Target: virulence associated protein VapA, from Gammaproteobacteria

Target sequence: MASMIFYLKFQVNITDGKTFDGHAGGASSPGGGALFGHVYTDDLDRLYRDTVSFEFQGTPVYLSILYFDSHSKLLGHFQSGAVSTVIGVGGGKGSWH

Starting binder: NVKIEGYKGDDDEEFFRAFREAYRRMKRLLDNIDDLDPHDRRVILRNWRRKREAMKQVLKELEEADPEPEDRAPYERFMRMLREYLREL

The predicted pose of the binder on its target:
């Protein structure tokens, strides 16, 4: 039985925008990937400024990332239906730059 | 676009801390689910249902794993955290 991956690095690039870099702890199968989706937010400047943490959930056909401020308020989220090699759940810290 | 890279770090207690923090943040979000607009609420609740199933599957795989001796402690720790998470929700 192969060991599970406990550390994941996420990078989310917004077209003509900023880049989110985050790292997470959690349990998932070994893997990685690149995929496309949409980031949803009511206030992009606030999302860029205030994001300190995130939560993720992945399956072979679905990836979701939720972005939070320091008071655990949801600032925005990413949704994708593209193929991913990461199946798991977890969360961590990250920010936009 | 989105890039995801997975790798294993043996010395990083940060992984377990981050997982526990993610659990706490998700629980807080669910406790305050009525603060979200209808679209976001629907997405979050769907994600939560799927996340529970994913956690159950990961727990099953960990229970069936035969890890090397050096990995037994991290596996047991994750199993305890997943069981607690599923029990509380």
């Amino acid at each position: 039985m192969a060991s599970m991956i406990f550390y994941l690095k996420f990078q989310v690039n917004i077209t003509d925008g900023k880049t989110f870099d985050g790292h997470a702890g959690g349990a998932s199968s070994p893997g990685g990937g690149a995929l496309f989706g949409h980031v949803y937010t009511d206030d992009l400047d606030r999302l860029y400024r205030d994001t300190v943490s995130f939560e993720f959930q992945g399956t072979p056909v679905y990836l979701s990332i939720l972005y939070f401020d320091s008071h655990s308020k949801l600032l925005g989220h990413f949704q994708s239906g593209a193929v991913s090699t990461v199946i798991g759940v977890g969360g961590g810290k990250g920010s936009w730059h | 676009n989105v890039k995801i890279e997975g790798y294993k770090g043996d010395d990083d207690e940060e992984f377990f801390r981050a997982f526990r923090e993610a659990y706490r943040r998700m629980k807080r979000l669910l406790d305050n689910i009525d603060d979200l607009d209808p679209h976001d609420r629907r997405v979050i609740l769907r994600n939560w249902r799927r996340k529970r199933e994913a956690m159950k599957q990961v727990l099953k795989e960990l229970e069936e794993a035969d890890p090397e001796p050096e990995d037994r402690a991290p596996y047991e720790r994750f199993m305890r955290m997943l069981r607690e998470y599923l029990r509380e929700l």

All structures and binding effects described here are computed predictions, not measurements.

## Trial 1

Q: The starting binder is the first template. Its strand residue N1 hydrogen-bonds to target N13 and touches F36. What does N1M do?

A: Predicted binding is essentially unchanged, so the template stays. Methionine loses one hydrogen bond but keeps the backbone pairing with target N13 and touches A34 and F36. The asparagine side chain seems dispensable.

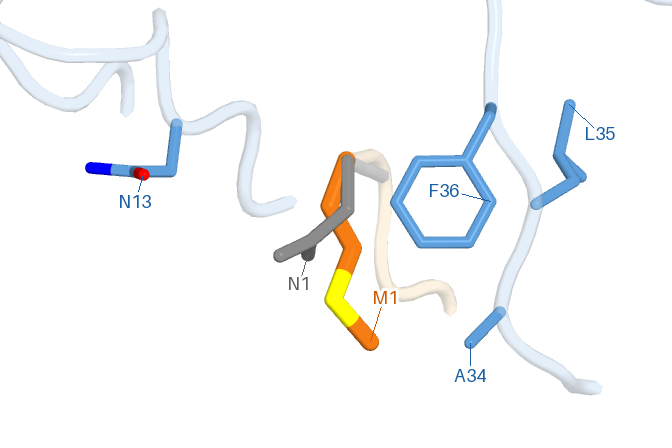
N1M near target N13, A34 and F36, with the old side chain gray, the new one orange and target residues blue. Each close-up shows one of several predicted models, with close polar atoms joined by dashes; only those that persist from model to model count as bonds in the text.

## Trial 2

Q: Binder V43, in helix 2, rests against target Q79. How does V43S fare?

A: It is disfavored by the calculation and dropped. No reliable bound structure emerges, so one can only suggest that small, polar serine covers this spot less well than valine.

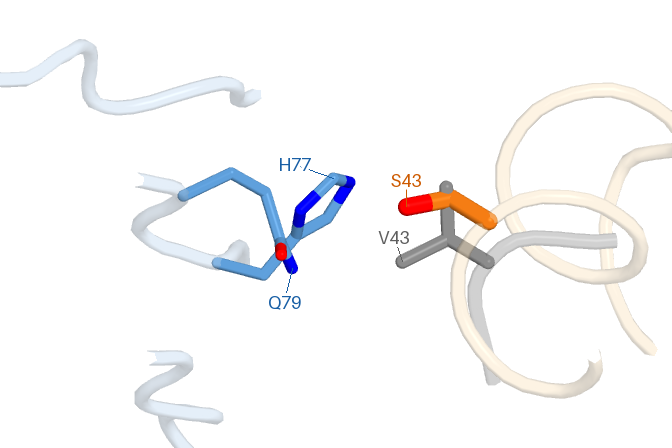
V43S beside target H77 and Q79.

## Trial 3

Q: Binder N1 contacts target N13 and F36, while A18 in helix 1 only grazes target G25, G91 and G92. What follows from N1G+A18M?

A: Predicted binding is stronger, and both mutations enter the template. Glycine keeps the backbone pairing, and methionine reaches target Y7, H23, A24 and G25. A longer side chain plausibly covers this patch better, although neither mutation is tested alone.

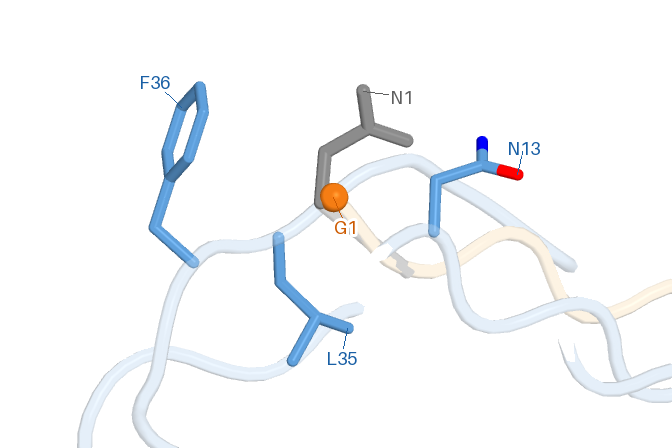
N1G with target N13, L35 and F36.

## Trial 4

Q: In binder helix 1, R25 lies against target S53 and F68 and hydrogen-bonds to the backbone of F54 and G92. Does R25S matter?

A: The calculation shows no clear preference, and R25 stays. Serine still touches target F68 and bonds to S72, while binder A22, R28 and L29 gain contacts that may offset the losses.

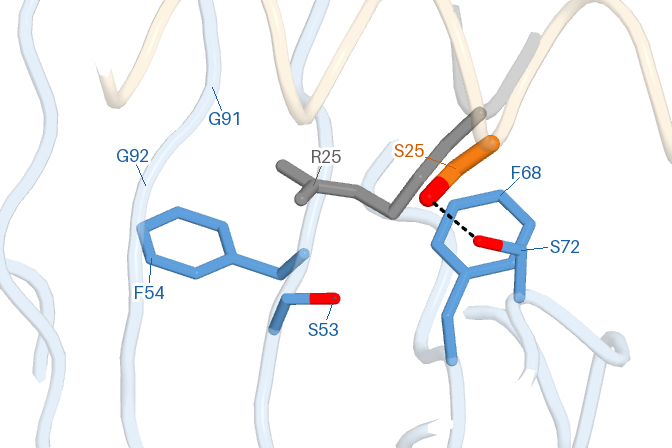
R25S among target F54, F68, S72 and G92.

## Trial 5

Q: Binder strand residue V2 sits against target V12, L35 and F78, and binder loop residue L36 touches target L74. How does V2K+L36F compare?

A: The pair is about level by the score and is not kept. Lysine retains valine's contacts, probably through its hydrocarbon stem, and the backbone pairing with target L35. Phenylalanine only brushes target S72 and L74.

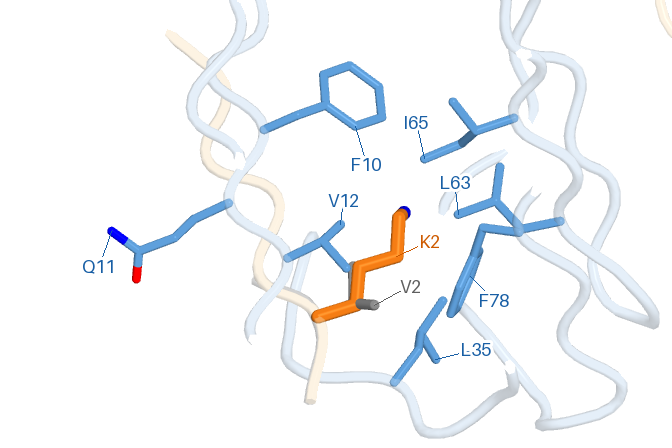
V2K against target V12, L35 and F78.

## Trial 6

Q: Binder V2 and K3 pair with the backbone of target L35 and Q11. In the binder's helices, A22 touches target G91, and I44 meets target L66 and L74. What about V2T+K3L+A22L+I44A?

A: Predicted binding is similar, and the template stands. The strand pairing survives, and leucine at 22 reaches target E55 and G90, but alanine at 44 makes no lasting contact. Gains and losses may cancel.

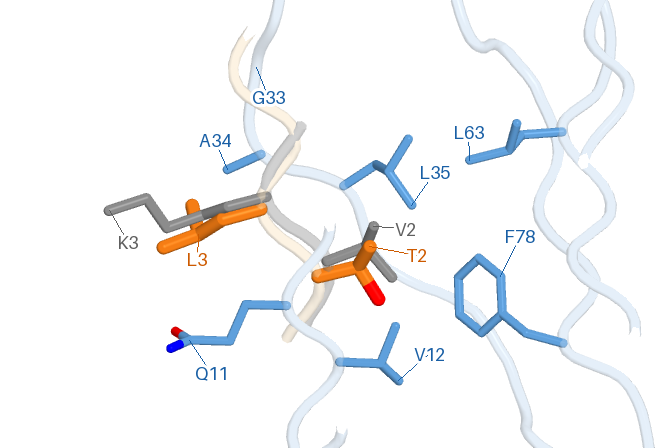
V2T+K3L alongside target Q11, V12, L35 and F78.

## Trial 7

Q: Binder K3 bonds to target Q11 through the backbone, and W48 in helix 2 has no consistent target partner. What does K3R+W48R change?

A: It is computed to be neutral and is left out. The backbone bond, which needs no particular side chain, persists, and binder position 48 still has no partner.

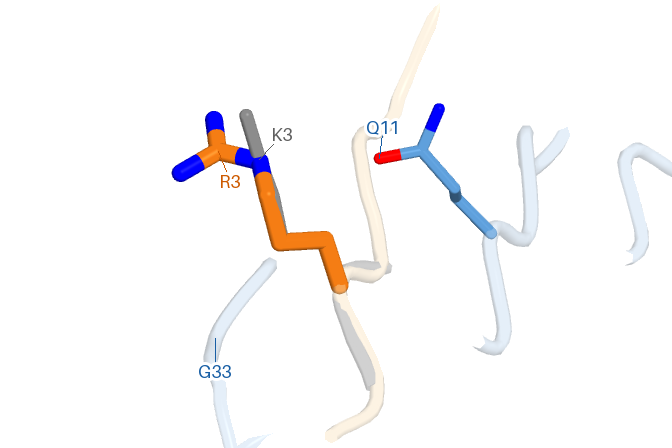
K3R near target Q11 and G33.

## Trial 8

Q: Binder R25 contacts target S53, F54, F68 and G92. In helix 3, Y75 bonds to the backbone of target M4 and touches I5. How does R25L+Y75R do?

A: Predicted binding hardly moves, so the template is retained. Leucine lies against target F68 and S72, while arginine at 75 disengages. The contacts do not explain why the lost hydrogen bonds cost so little.

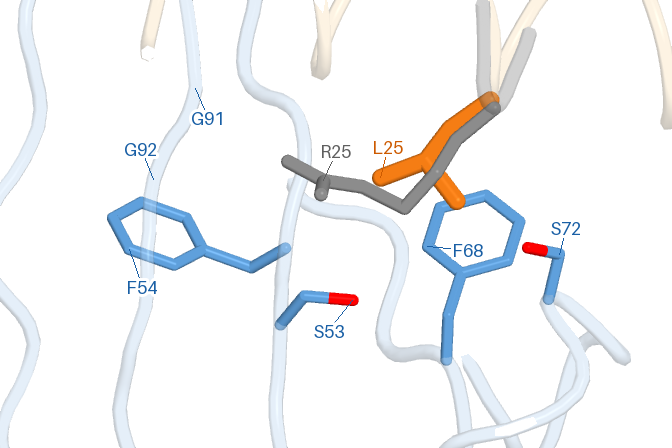
R25L among target S53, F54, F68 and S72.

## Trial 9

Q: K51, in binder helix 2, forms a salt bridge with target E55 and touches Q57. What happens with K51M?

A: The two are comparable by the score, and lysine stays. Methionine leans on target Q57 and V89, while binder R25 takes up a salt bridge with target E55, possibly compensating for the lost charge.

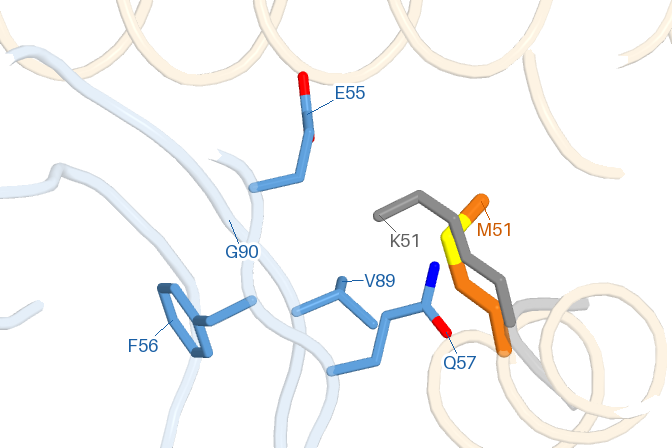
K51M beside target E55, Q57 and V89.

## Trial 10

Q: In binder helix 1, E14 touches target Y7 and R28 skims target S72. What is the effect of E14P+R28K?

A: Predicted binding is about the same, and neither is kept. Proline still meets target Y7, and lysine bonds to the backbone of target H71. Proline may be tolerated because it sits near the start of the helix.

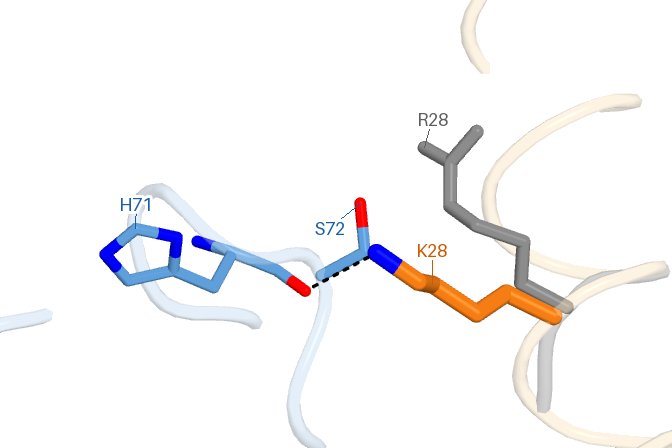
R28K next to target H71 and S72.

## Trial 11

Q: Binder K51 still pairs its charge with target E55 and lies against Q57. How does K51R fare?

A: Arginine is favored by the calculation and joins the template. It keeps the salt bridge and touches target V89, while binder M18, F19 and R46 gain contacts. The benefit may come from how this particular template settles onto the target.

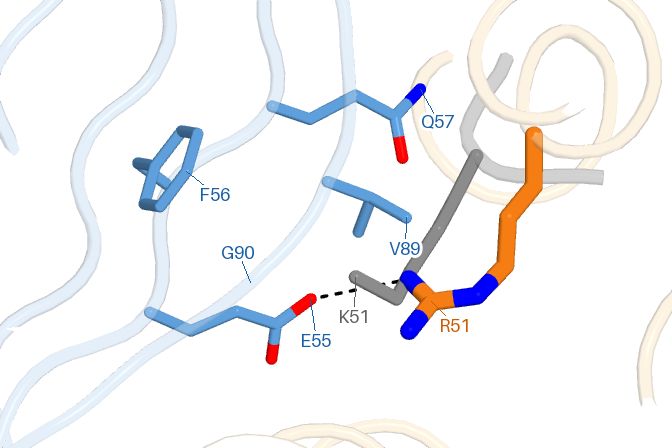
K51R with target E55, Q57 and V89.

## Trial 12

Q: In binder helix 1, A22 touches target G91 and M26 touches target E55. In helix 2, R51 contacts target E55 and V89, while E61 has no stable partner. What does A22M+M26F+R51K+E61M do?

A: Predicted binding is improved, and this becomes the template. Binder M22 spans target E55, G90 and G91; binder F26 meets target E55 and L66; binder M61 reaches target M4, S29 and I87. The restored lysine keeps the salt bridge and bonds to target Q57. Broader nonpolar coverage is a likely reason, but no single mutation can be credited.

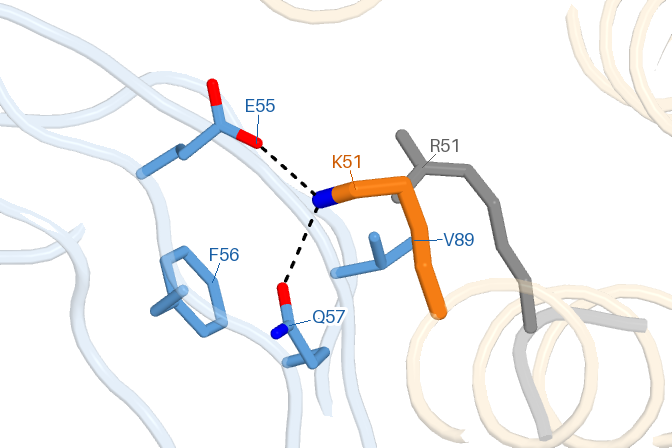
R51K facing target E55, Q57 and V89.

## Trial 13

Q: Binder M18 covers target Y7, A24 and G25. In helix 2, N47 bonds to target Q57 and touches L66, and the binder's own Q57 meets target T59 and I87. P74 in helix 3 grazes target I5. How does M18H+N47L+Q57L+P74L compare?

A: It is inferior by the score and is discarded. Histidine shifts to target G92 and K93, and leucine at 47 touches target Q57, S64 and L66 without hydrogen bonding. Binder L57 keeps the same partners, and binder L74 reaches target F6. Losses at 18 and 47 are plausible causes, though neither is isolated.

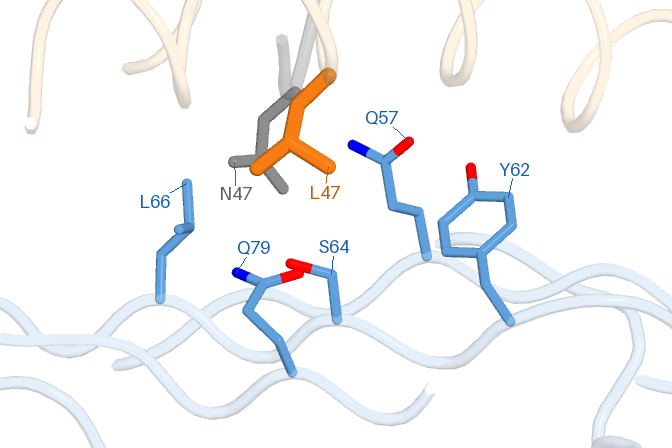
N47L among target Q57, S64 and L66.

## Trial 14

Q: Binder R25 now hydrogen-bonds to target S53 and F54, forms a salt bridge with E55 and touches F68 and S72. Binder F26 rests on target E55 and L66. What comes of R25L+F26L?

A: Predicted binding is much weaker, and the template stays. Position 25 loses its polar bonds, and position 26 no longer reaches target L66. Since earlier templates tolerate losing R25, the cause may be the missing aromatic ring, a greater role for arginine here, or both.

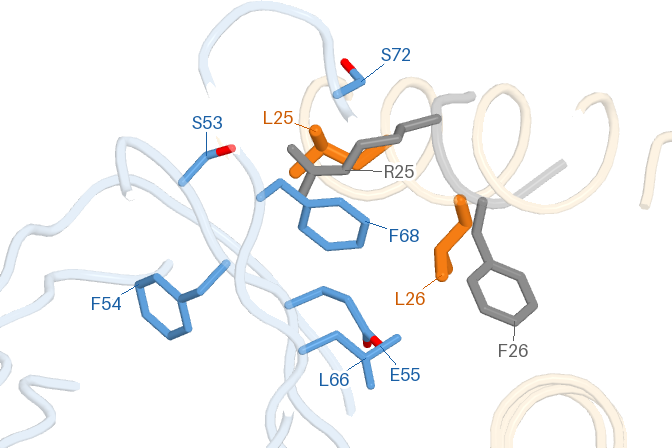
R25L+F26L near target S53, E55, L66 and F68.

## Trial 15

Q: R50, in binder helix 2, lies against target Y62 and hydrogen-bonds to Y62, S64 and Q79. What does R50I do?

A: Isoleucine is superior by the score and enters the template. It gives up those hydrogen bonds and nestles against target Q57, G58, T59 and Y62. A compact nonpolar group probably suits this patch better than a flexible, charged one whose hydrogen bonds compete with water.

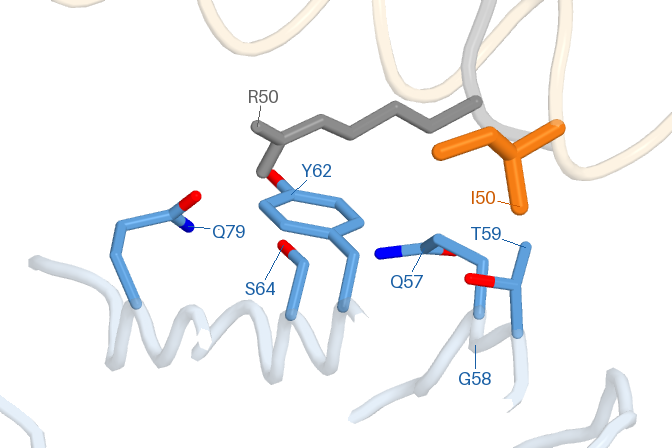
R50I with target Q57, G58, T59 and Y62.

## Trial 16

Q: Binder K51 now has a salt bridge to target E55, a hydrogen bond to Q57 and contact with V89. How does K51R fare in this template?

A: It is strongly disfavored by the calculation, so lysine remains. Arginine keeps the same partners, and its own contacts do not explain the drop. The contrast with trial 11 suggests that the mutations acquired since then alter how its bulkier tip is accommodated.

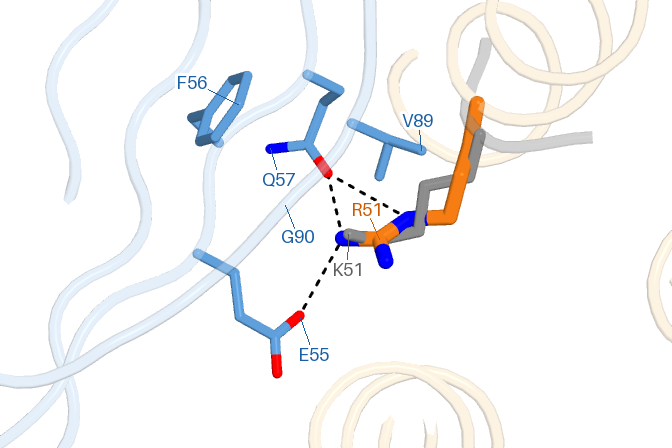
K51R beside target E55, Q57 and V89.

## Trial 17

Q: Binder N47 hydrogen-bonds to target Q57, Y62 and S64. What is the result of N47F?

A: Predicted binding is greatly reduced, and asparagine is retained. The ring touches target S64, L66, H77 and Q79 but cannot replace the amide's hydrogen bonds. This polar site appears to need a polar partner, consistent with trial 13.

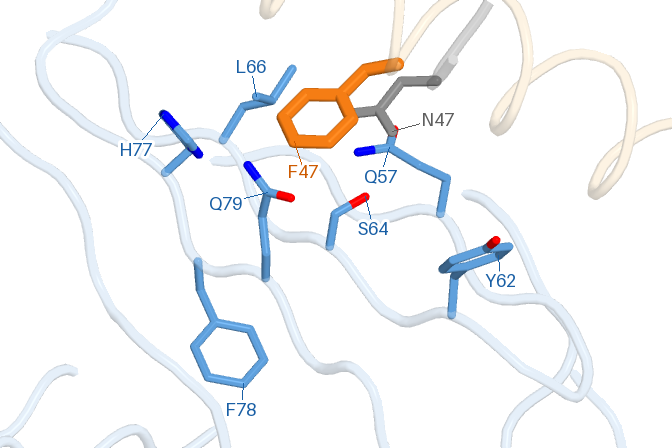
N47F among target Q57, Y62, S64, L66 and H77.

## Trial 18

Q: Binder K51 engages target E55, Q57 and V89, and binder M61 touches target M4. What happens with K51D+M61S?

A: The pair is computed to be highly unfavorable and is dropped. Aspartate bonds to target Y62 but loses the salt bridge, and serine loses hold of target M4. Because neutral methionine is tolerated at 51 in an earlier template, a negative charge near target E55 is a suspect, though M61S may share the blame.

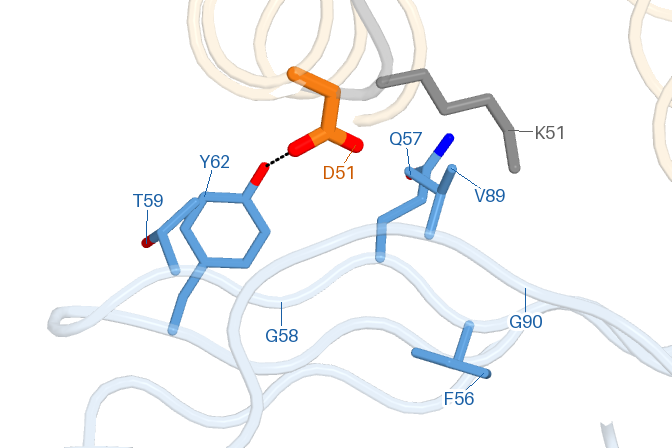
K51D near target Q57, Y62 and V89.

## Trial 19

Q: Binder V2 sits against target V12, L35 and F78 and pairs with the L35 backbone, while binder K3 pairs with target Q11. How does V2Y+K3W compare?

A: Predicted binding is weaker, and the template stands. Tyrosine leaves target F78, bonds to S84 and moves its backbone pairing to G33. Tryptophan keeps the bond to target Q11 and touches G31 and G32. The large rings may push the strand out of its preferred alignment.

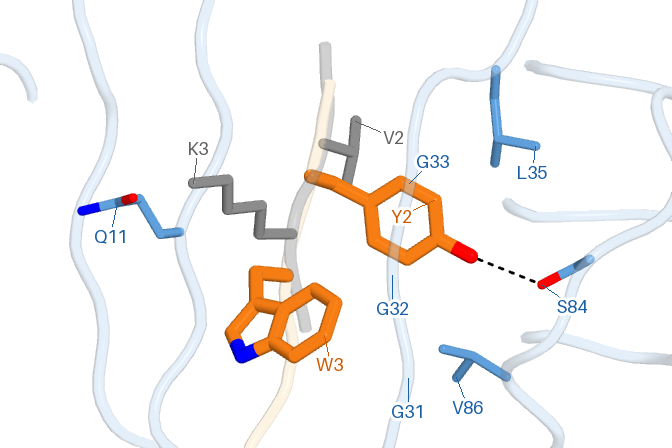
V2Y+K3W alongside target Q11, G33, L35 and S84.

## The resulting design

The best design is the template from trial 15, carrying N1G+A18M+A22M+M26F+R50I+E61M. Its predicted binding is far stronger than that of the start, and its interface is modelled with confidence.

Final binder: GVKIEGYKGDDDEEFFRMFREMYRRFKRLLDNIDDLDPHDRRVILRNWRIKREAMKQVLKMLEEADPEPEDRAPYERFMRMLREYLREL

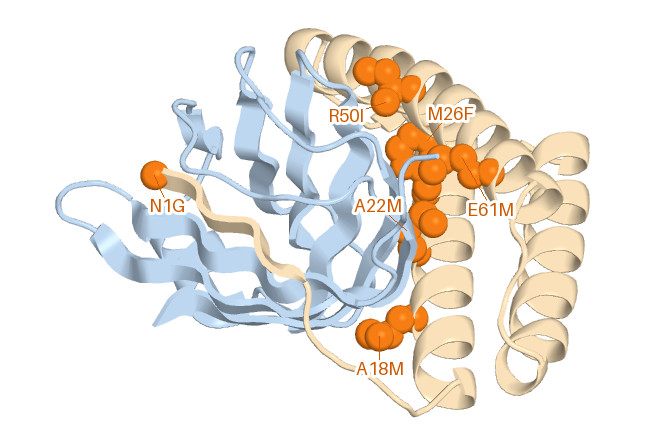
The final complex, with the target pale blue, the binder pale orange and side chains that differ from the start as orange spheres.

## What the predictions favor against VapA

The predictions favor a binder strand whose backbone pairs with target K9, Q11, N13 and L35. Binder positions 1 to 3 accept varied side chains, with valine at 2 fitting against target V12, L35 and F78.

On the binder's helices, they favor nonpolar coverage: methionines at 18 and 22 over the target's glycine-rich strands, phenylalanine at 26 by target L66, methionine at 61 by target M4, and isoleucine at 50 between target Q57 and Y62. Of these, only the isoleucine is introduced alone. Valine is preferred to serine at 43.

The favored polar residues are asparagine at 47, bonding to target Q57, Y62 and S64, and a positive side chain at 51 near target E55, with lysine or arginine preferred depending on the template. The calculations argue against a nonpolar ring at 47, paired bulky aromatics at 2 and 3, paired leucines at 25 and 26, and an acid at 51 combined with a small polar residue at 61.